# A nanobody against a Wallemia ubiquitin-like domain

Our target is a ubiquitin-like domain-containing protein from the fungus Wallemia. The site we'll look at spans exposed strands, a neighboring helix and nearby loops.

Here is the target: MAENSETNANDGKVNLKVAYSQGGSEDEIQFSVKPTTKLGKIFAAFCQRTGQDPATVRFTFNGDRLEADDTVKQHEIEDDDQIQAHVAQIGGQ

And here is the starting nanobody: QVQLVESGGGLVQAGGSLRLSCAASGADFSGLEMTWFRQAPGKEREFVAAVSSGGDIETYLPSVKGRFTISRDNAKNTVYLQMSSLKPEDTAVYYCGGTEGGEYGGISDIKYWGQGTQVTVSS

Backbone model:
């Protein structure tokens, strides 16, 4: 159970959600990331999971537009906070 | 030519714990995003958890968040799923999947699959 002289197994991870709407219904994806994680990595993971083209999805937090080169820490995103994904409308039928 | 072999499944009582392992051989494991899926009888295959190639991003199905933890050990070419507080609804065949070469959405399908390991949670 002893590890290196510094223990960092538990610290530094932020549990956040990325919420999105399709046709008036809302869903979400749960993430566990480090504060230094680039938001672009989160965007890519979201788009991979949902099958969306990253170029067509915009992300906001507390009304602020998020940029791929920003980090979780820069926007003070904390546990249980939510990023909103603005997904392009999917054609019917 | 990545080969994935799952292990660690079995029969466990509700409230119990299991640790699934997925050992990879072949191509560069450290470059793969690794994902666990599960499929219960008569149900569609369901995403459970994923970990990025660098290990810095984990994603989870909401119903398992807080009970399951994904991790990876690149030195052993292995990804793990630690399952705790197991419920009968967690009963399924659990599959390990890997993605290589893709950037995002357009090639989001899992390229490599294991054969699965059965997890059965009795009440």
């Amino acid at each position: 159970m002893a590890e290196n002289s510094e223990t960092n197994a538990n610290d530094g991870k932020v549990n956040l959600k990325v919420a999105y709407s399709q046709g008036g219904s809302e869903d979400e994806i749960q993430f566990s990331v480090k504060p230094t994680t680039k938001l672009g990595k989160i965007f890519a993971a979201f788009c991979q999971r949902t099958g969306q083209d990253p170029a067509t999805v915009r992300f906001t937090f507390n009304g602020d537009r998020l940029e791929a080169d920003d980090t979780v820490k820069q926007h003070e995103i904390e546990d249980d906070d939510q990023i909103q994904a603005h997904v392009a409308q999917i054609g019917g039928q | 030519q990545v080969q994935l072999v799952e292990s660690g499944g079995g029969l466990v009582q509700a409230g119990g714990s299991l640790r699934l392992s997925c050992a990879a051989s072949g191509a560069d494991f450290s470059g793969l995003e690794m994902t666990w899926f599960r499929q219960a009888p008569g149900k569609e295959r369901e995403f459970v958890a994923a970990v990025s190639s660098g290990g810095d991003i984990e994603t989870y199905l909401p119903s398992v968040k807080g009970r399951f933890t994904i991790s990876r050990d690149n030195a052993k070419n292995t990804v793990y799923l630690q399952m705790s507080s197991l419920k009968p609804e967690d009963t399924a065949v659990y599959y390990c999947g890997g993605t290589e070469g893709g950037e995002y959405g357009g090639i989001s399908d899992i390229k490599y699959w294991g054969q699965g390991t059965q997890v059965t949670v009795s009440s």

Numbering runs sequentially along each chain, without an antibody scheme. Every structure and binding verdict here is computed, and none has been tested experimentally.

At the start, the binder's CDR2, from Asp56 to Thr59, lies against the target's strand and helix. In the framework, Phe47 rests on target Arg49, Tyr60 makes a backbone hydrogen bond with target Gln30, and Lys65 hydrogen-bonds to target Asn15. Substitutions are always in the binder, and we compare each mutant with the parent sequence, the best design so far.

## Glu33→Val, Gly55→Pro, Glu58→Pro, Gly105→Ala

Glu58 forms a salt bridge with target Lys13 and pairs backbones with target Ser32. Gly55 and Gly105 graze the target's Lys13 and Gln48, respectively, while Glu33 has no steady partner.

Introduced together, these substitutions are a large predicted setback for binding, and no reliable pose emerges. Proline lacks both a charge and a backbone NH, so it plausibly disrupts position 58, though we can't isolate that effect.

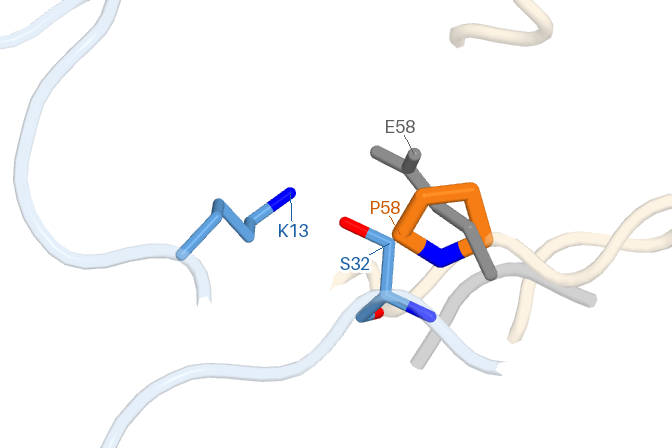
Glu58→Pro overlaid on the parent's pose near Lys13 and Ser32, with the old side chain gray, the new one orange and target residues blue. Here and below, any dashes link polar atoms that lie close in one sampled model; the text follows the consensus of the predictions, so the two can differ.

## Thr35→Pro, Ile57→Pro, Glu58→Asp, Gly105→Met

Now look at Ile57, nestled among the target's Phe31, Val33, Thr37, Lys41 and Ile42. Glu58 and Gly105 sit as before, and CDR1's Thr35 makes no lasting contact.

The predicted binding outlook is strongly negative, with no convincing placement. The prolines may distort the backbone, one of them right beside the strand pairing.

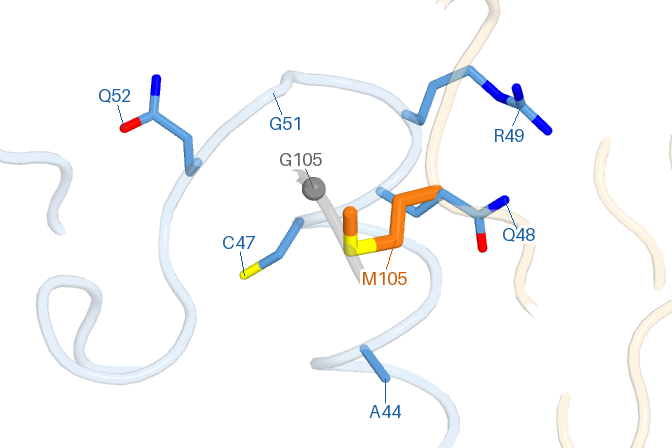
Gly105→Met overlaid on the parent's pose near target Gln48 and Arg49.

## Glu33→His, Glu58→Gly, Thr59→Ser, Ser108→Thr

Thr59 leans on target Phe31, next to Glu58 and its salt bridge. Neither Glu33 nor CDR3's Ser108 engages the target steadily.

Set against the parent, this mutant is a far weaker predicted binder, and its position is uncertain. Glycine removes a charge and loosens the backbone, while serine drops a methyl group, so both could weaken CDR2's hold.

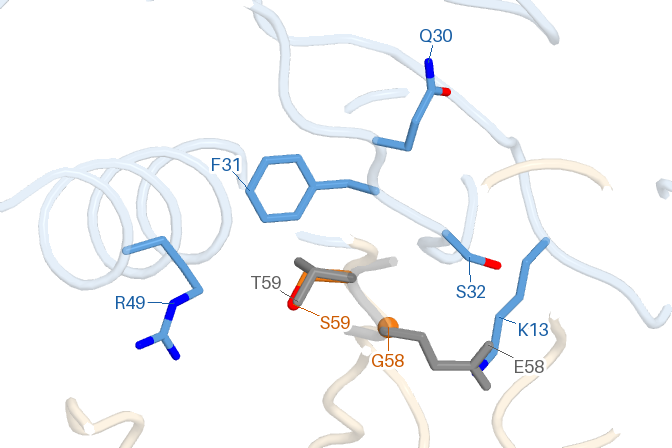
Glu58→Gly and Thr59→Ser beside target Lys13, Phe31 and Ser32.

## Gly55→Gln, Ile57→Asp, Thr99→Asn, Ser108→Thr

Gly55 brushes target Lys13, and Ile57 covers the patch around target Phe31. In CDR3, Thr99 and Ser108 lack stable contacts.

These changes deal predicted binding a major setback, leaving no trustworthy complex. My suspect is Asp57, since burying a charge against hydrophobic residues is costly.

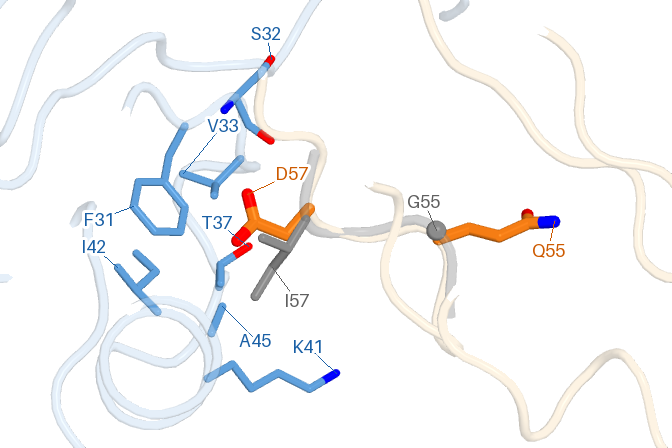
Ile57→Asp and Gly55→Gln overlaid on the parent's pose, with target Phe31, Val33 and Ile42.

## Asp56→Ser, Thr59→Asp, Tyr104→Phe, Ser108→Thr

Asp56 makes a salt bridge to target Lys41, and Thr59 meets target Phe31. Tyr104 just reaches target Gln48, and Ser108 has no regular partner.

The computed outlook is much worse, and the docking is unresolved. We remove an acid from beside a lysine and add one beside an aromatic ring, and either might hurt.

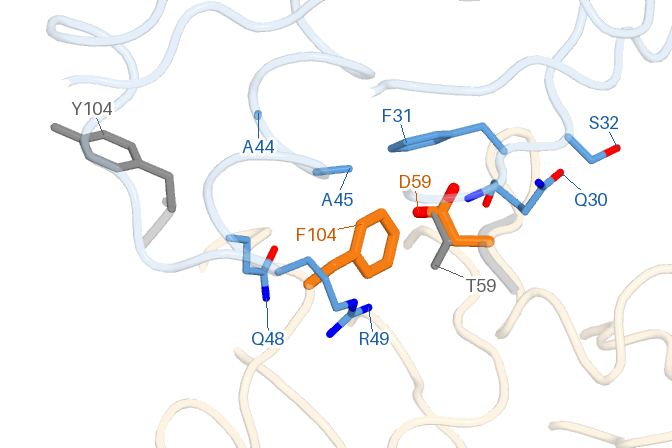
Tyr104→Phe and Thr59→Asp overlaid on the parent's pose near target Phe31 and Gln48.

## Glu33→Gln, Ile57→Lys, Thr59→Ala, Gly105→Ile

Ile57 and Thr59 both rest on target Phe31. Gly105 skims target Gln48, and Glu33 holds nothing steadily.

This mutant is expected to bind much more weakly than the parent, and it finds no dependable pose. Lys57 would bring positive charge near target Lys41, while Ala59 offers less surface for packing.

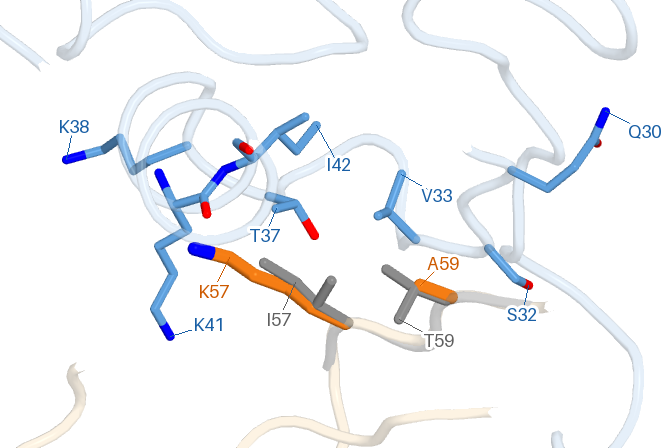
Ile57→Lys and Thr59→Ala overlaid on the parent's pose near target Val33, Lys41 and Ile42.

## Glu33→Ile, Ile57→Leu, Thr99→Trp, Gly105→Lys

Of these residues, only Ile57 packs firmly, between the target's strand and helix. Gly105 has its light touch on target Gln48, and the others have no steady contact.

The set is a severe setback for predicted binding, with no credible placement. Leucine keeps the hydrophobic character, so its different branching may matter, but so may the bulky tryptophan or the added charge.

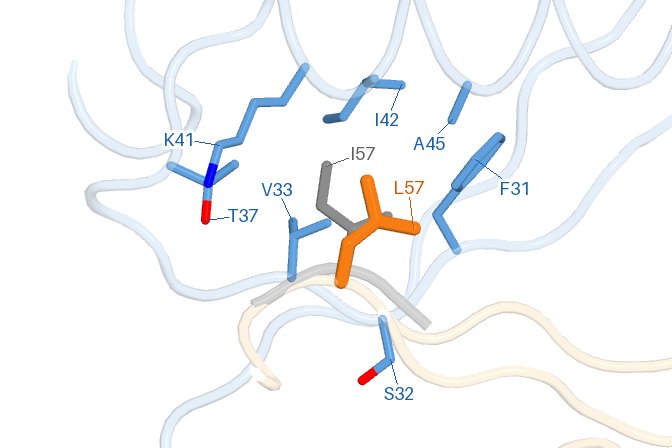
Ile57→Leu among target Phe31, Val33, Lys41 and Ile42.

## Tyr104→Met

Here we change only Tyr104, which in this parent hardly touches target Gln48.

The predicted outlook is about neutral. Met104 packs against target Ala45, and framework Pro62 picks up target Glu28. These contacts apparently add little, and we keep the parent.

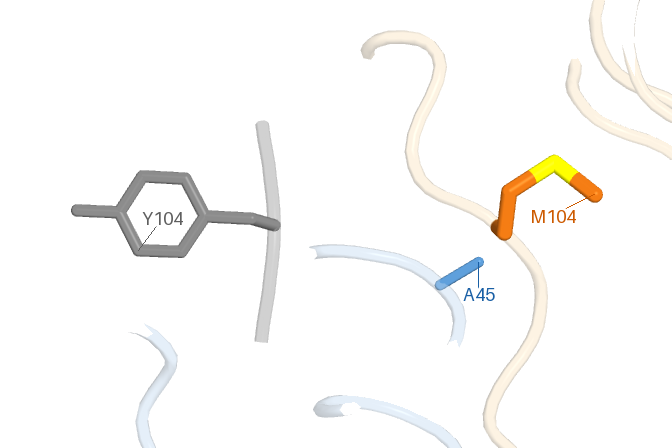
Tyr104→Met beside target Ala45, with the parent overlaid on the mutant's pose.

## Glu33→Val, Thr99→Leu, Gly101→Pro, Gly105→Met

Glu33, Thr99 and Gly101 have no steady target contacts, and Gly105 only grazes the target's Gln48.

Set against the parent, this mutant is a far stronger predicted binder. Met105 packs on target Gln48 and Arg49 and makes a backbone-to-backbone hydrogen bond with Gln48, which Val33, Leu99 and Pro101 also lightly touch. Binder Glu100 gains a backbone hydrogen bond to Gln48, and Tyr104 settles on target Thr50 and Gly51, though Ile57 loses target Thr37.

CDR3 now grips the end of the helix, perhaps because proline stiffens the loop and the nonpolar side chains cover the stems of Gln48 and Arg49. No single substitution gets the credit. Notice that Val33 and Met105 each appeared earlier in poorer mutants, alongside prolines in CDR2. All four substitutions carry forward as our new parent sequence.

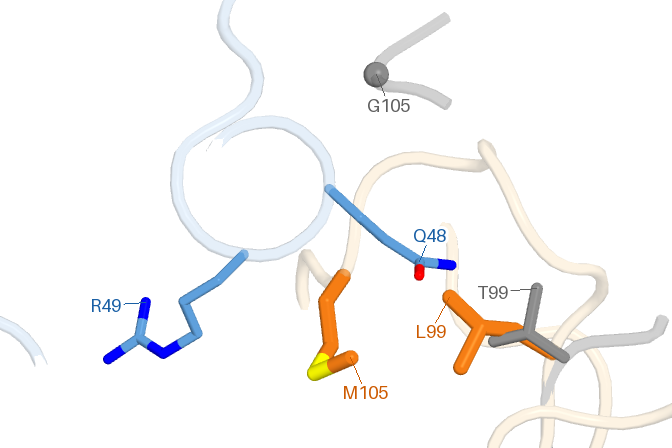
Gly105→Met and Thr99→Leu beside target Gln48 and Arg49, with the earlier binder overlaid on the mutant's pose.

## Ile57→Tyr, Glu100→Ser, Pro101→Asn, Glu103→Gln

Ile57 now contacts target Phe31, Val33 and Lys41. Glu100 and Glu103 form backbone hydrogen bonds to target Gln48, and Pro101 brushes it.

Together, the changes set predicted binding back sharply, and the pose becomes unreliable. Tyrosine may be too large for position 57, and losing proline may relax CDR3.

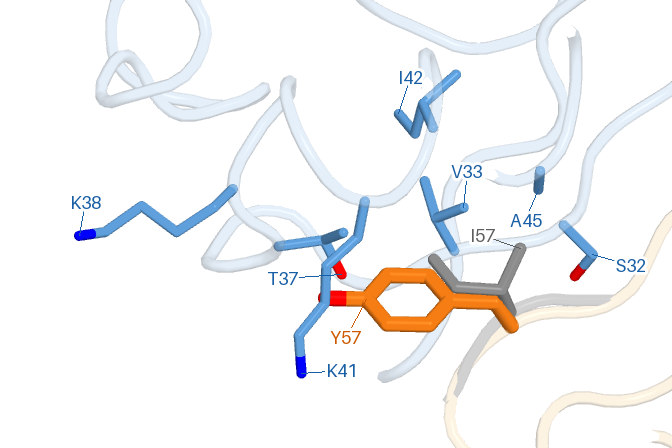
Ile57→Tyr overlaid on the parent's pose near target Val33, Lys41 and Ile42.

## Tyr104→Gly

In this parent, Tyr104 lies across the target's Arg49, Thr50 and Gly51.

The predicted outlook is strongly negative. Gly104 keeps only a faint contact with target Gln48. Because this is a lone substitution, we can infer that the side chain matters here, probably by covering the helix end. Remember that methionine was tolerated before tyrosine had these contacts.

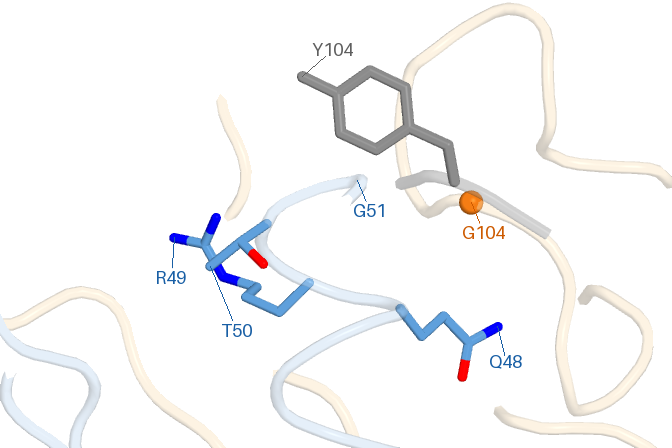
Tyr104→Gly beside target Gln48, Arg49, Thr50 and Gly51.

## Glu58→Asp, Thr59→Ser, Gly102→Asp, Tyr104→Gln

Glu58 holds target Lys13 and Ser32, and Thr59 now packs on target Ile29 and Phe31. Gly102 skims target Gln48, while Tyr104 covers the helix end.

This mutant is computed to bind far more weakly than the parent. Asp58 preserves its contacts and Asp102 still skims Gln48, but Ser59 loses Ile29, and Gln104 merely brushes Gln48 and Gly51. Binder Gly55 gains a backbone hydrogen bond to Lys13, and Ile57 regains Thr37, yet the lost packing seems to outweigh these gains.

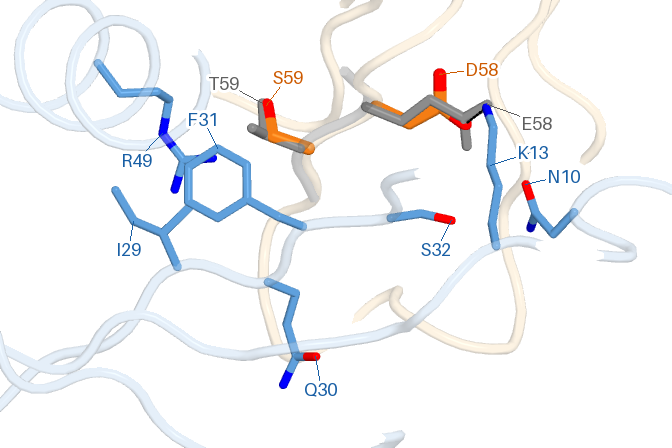
Glu58→Asp and Thr59→Ser with target Lys13, Ile29, Phe31 and Ser32.

## Asp56→Tyr, Thr59→Ser, Leu99→Val, Pro101→Leu

Asp56 pairs with target Lys41, and Thr59 sits on target Ile29 and Phe31. Leu99 and Pro101 lightly touch target Gln48.

The combination is a large predicted setback, with no well-defined complex. It removes a salt bridge, trims packing and frees CDR3, so both gripping loops could suffer.

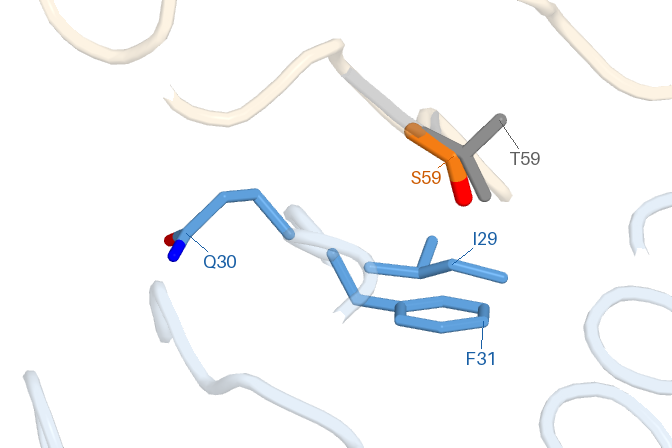
Thr59→Ser overlaid on the parent's pose near target Ile29, Gln30 and Phe31.

## Leu99→Gln, Glu103→Arg, Tyr104→Leu, Met105→Asn

Leu99 grazes target Gln48, and Glu103 makes a backbone hydrogen bond to it. Tyr104 and Met105 pack across the target's Gln48 to Gly51.

The modelled outlook is far poorer. Gln99 and Arg103 retain their predecessors' contacts, but Leu104 and Asn105 only brush the target, and the backbone bond at 105 disappears. Shorter side chains probably cannot cover this surface as well.

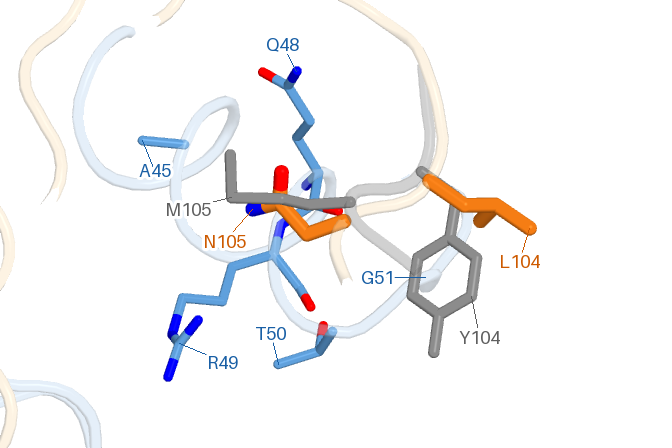
Tyr104→Leu and Met105→Asn beside target Gln48, Arg49, Thr50 and Gly51.

## Thr59→Gln

We return to Thr59, packed against the target's Ile29 and Phe31, and change it alone.

Set against the parent, the mutant is a much weaker predicted binder, with no secure placement. Threonine is compact and favors strands, so a longer polar side chain likely fits this spot poorly.

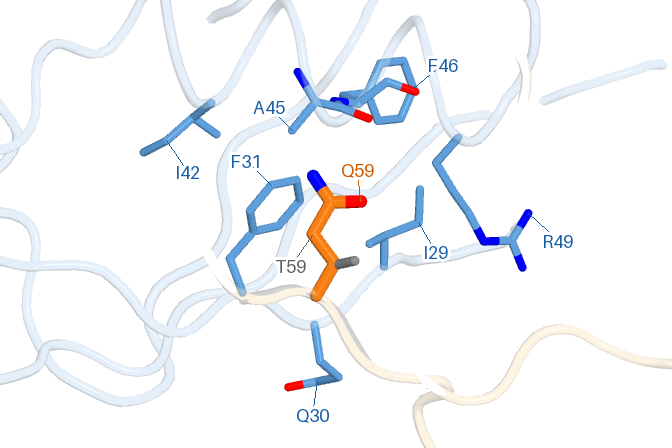
Thr59→Gln overlaid on the parent's pose near target Ile29, Phe31 and Arg49.

## Glu100→Ser

Glu100, in CDR3, meets target Gln48 through a backbone hydrogen bond.

Introduced into this binder, serine is an improvement for predicted binding. Ser100 keeps the same bond, so the contacts don't explain the gain. It also appeared alongside Ile57→Tyr, where the accompanying changes presumably caused the loss. We carry it forward.

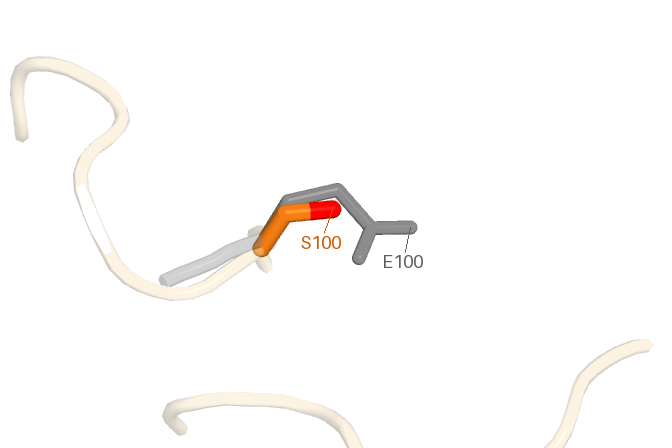
Glu100→Ser, with no target residue close enough to be drawn.

## What this target asks of a binder

The best design combines Glu33→Val, Thr99→Leu, Glu100→Ser, Gly101→Pro and Gly105→Met. It has a confidently modelled interface and is predicted to bind far better than the start.

Here is its sequence: QVQLVESGGGLVQAGGSLRLSCAASGADFSGLVMTWFRQAPGKEREFVAAVSSGGDIETYLPSVKGRFTISRDNAKNTVYLQMSSLKPEDTAVYYCGGLSPGEYMGISDIKYWGQGTQVTVSS

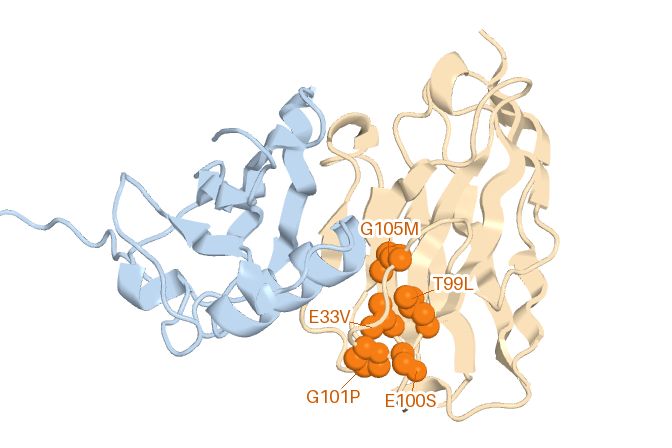
The final complex, with the target pale blue, the binder pale orange and side chains that differ from the start as orange spheres.

The predictions favor two grips. In CDR2, they favor acids at 56 and 58 facing target Lys41 and Lys13, with compact, branched Ile57 and Thr59 against target Phe31. Binder residues 58 and 60 pair backbones with the target strand. The framework helps, with Phe47 on target Arg49, Pro62 on Glu28 and Gln30, and Lys65 in a salt bridge with Asp80.

In CDR3, they favor an aromatic Tyr104 and a long, nonpolar Met105 over the target's Gln48 to Gly51, with Leu99 packing on Gln48, backbone hydrogen bonds to that residue, and a small serine at 100.

They most clearly disfavor glutamine at 59 and glycine at 104. Prolines in CDR2, lost salt bridges, charge or bulk at 57 and a short polar residue at 105 also look worth avoiding, though that evidence comes only from combined substitutions.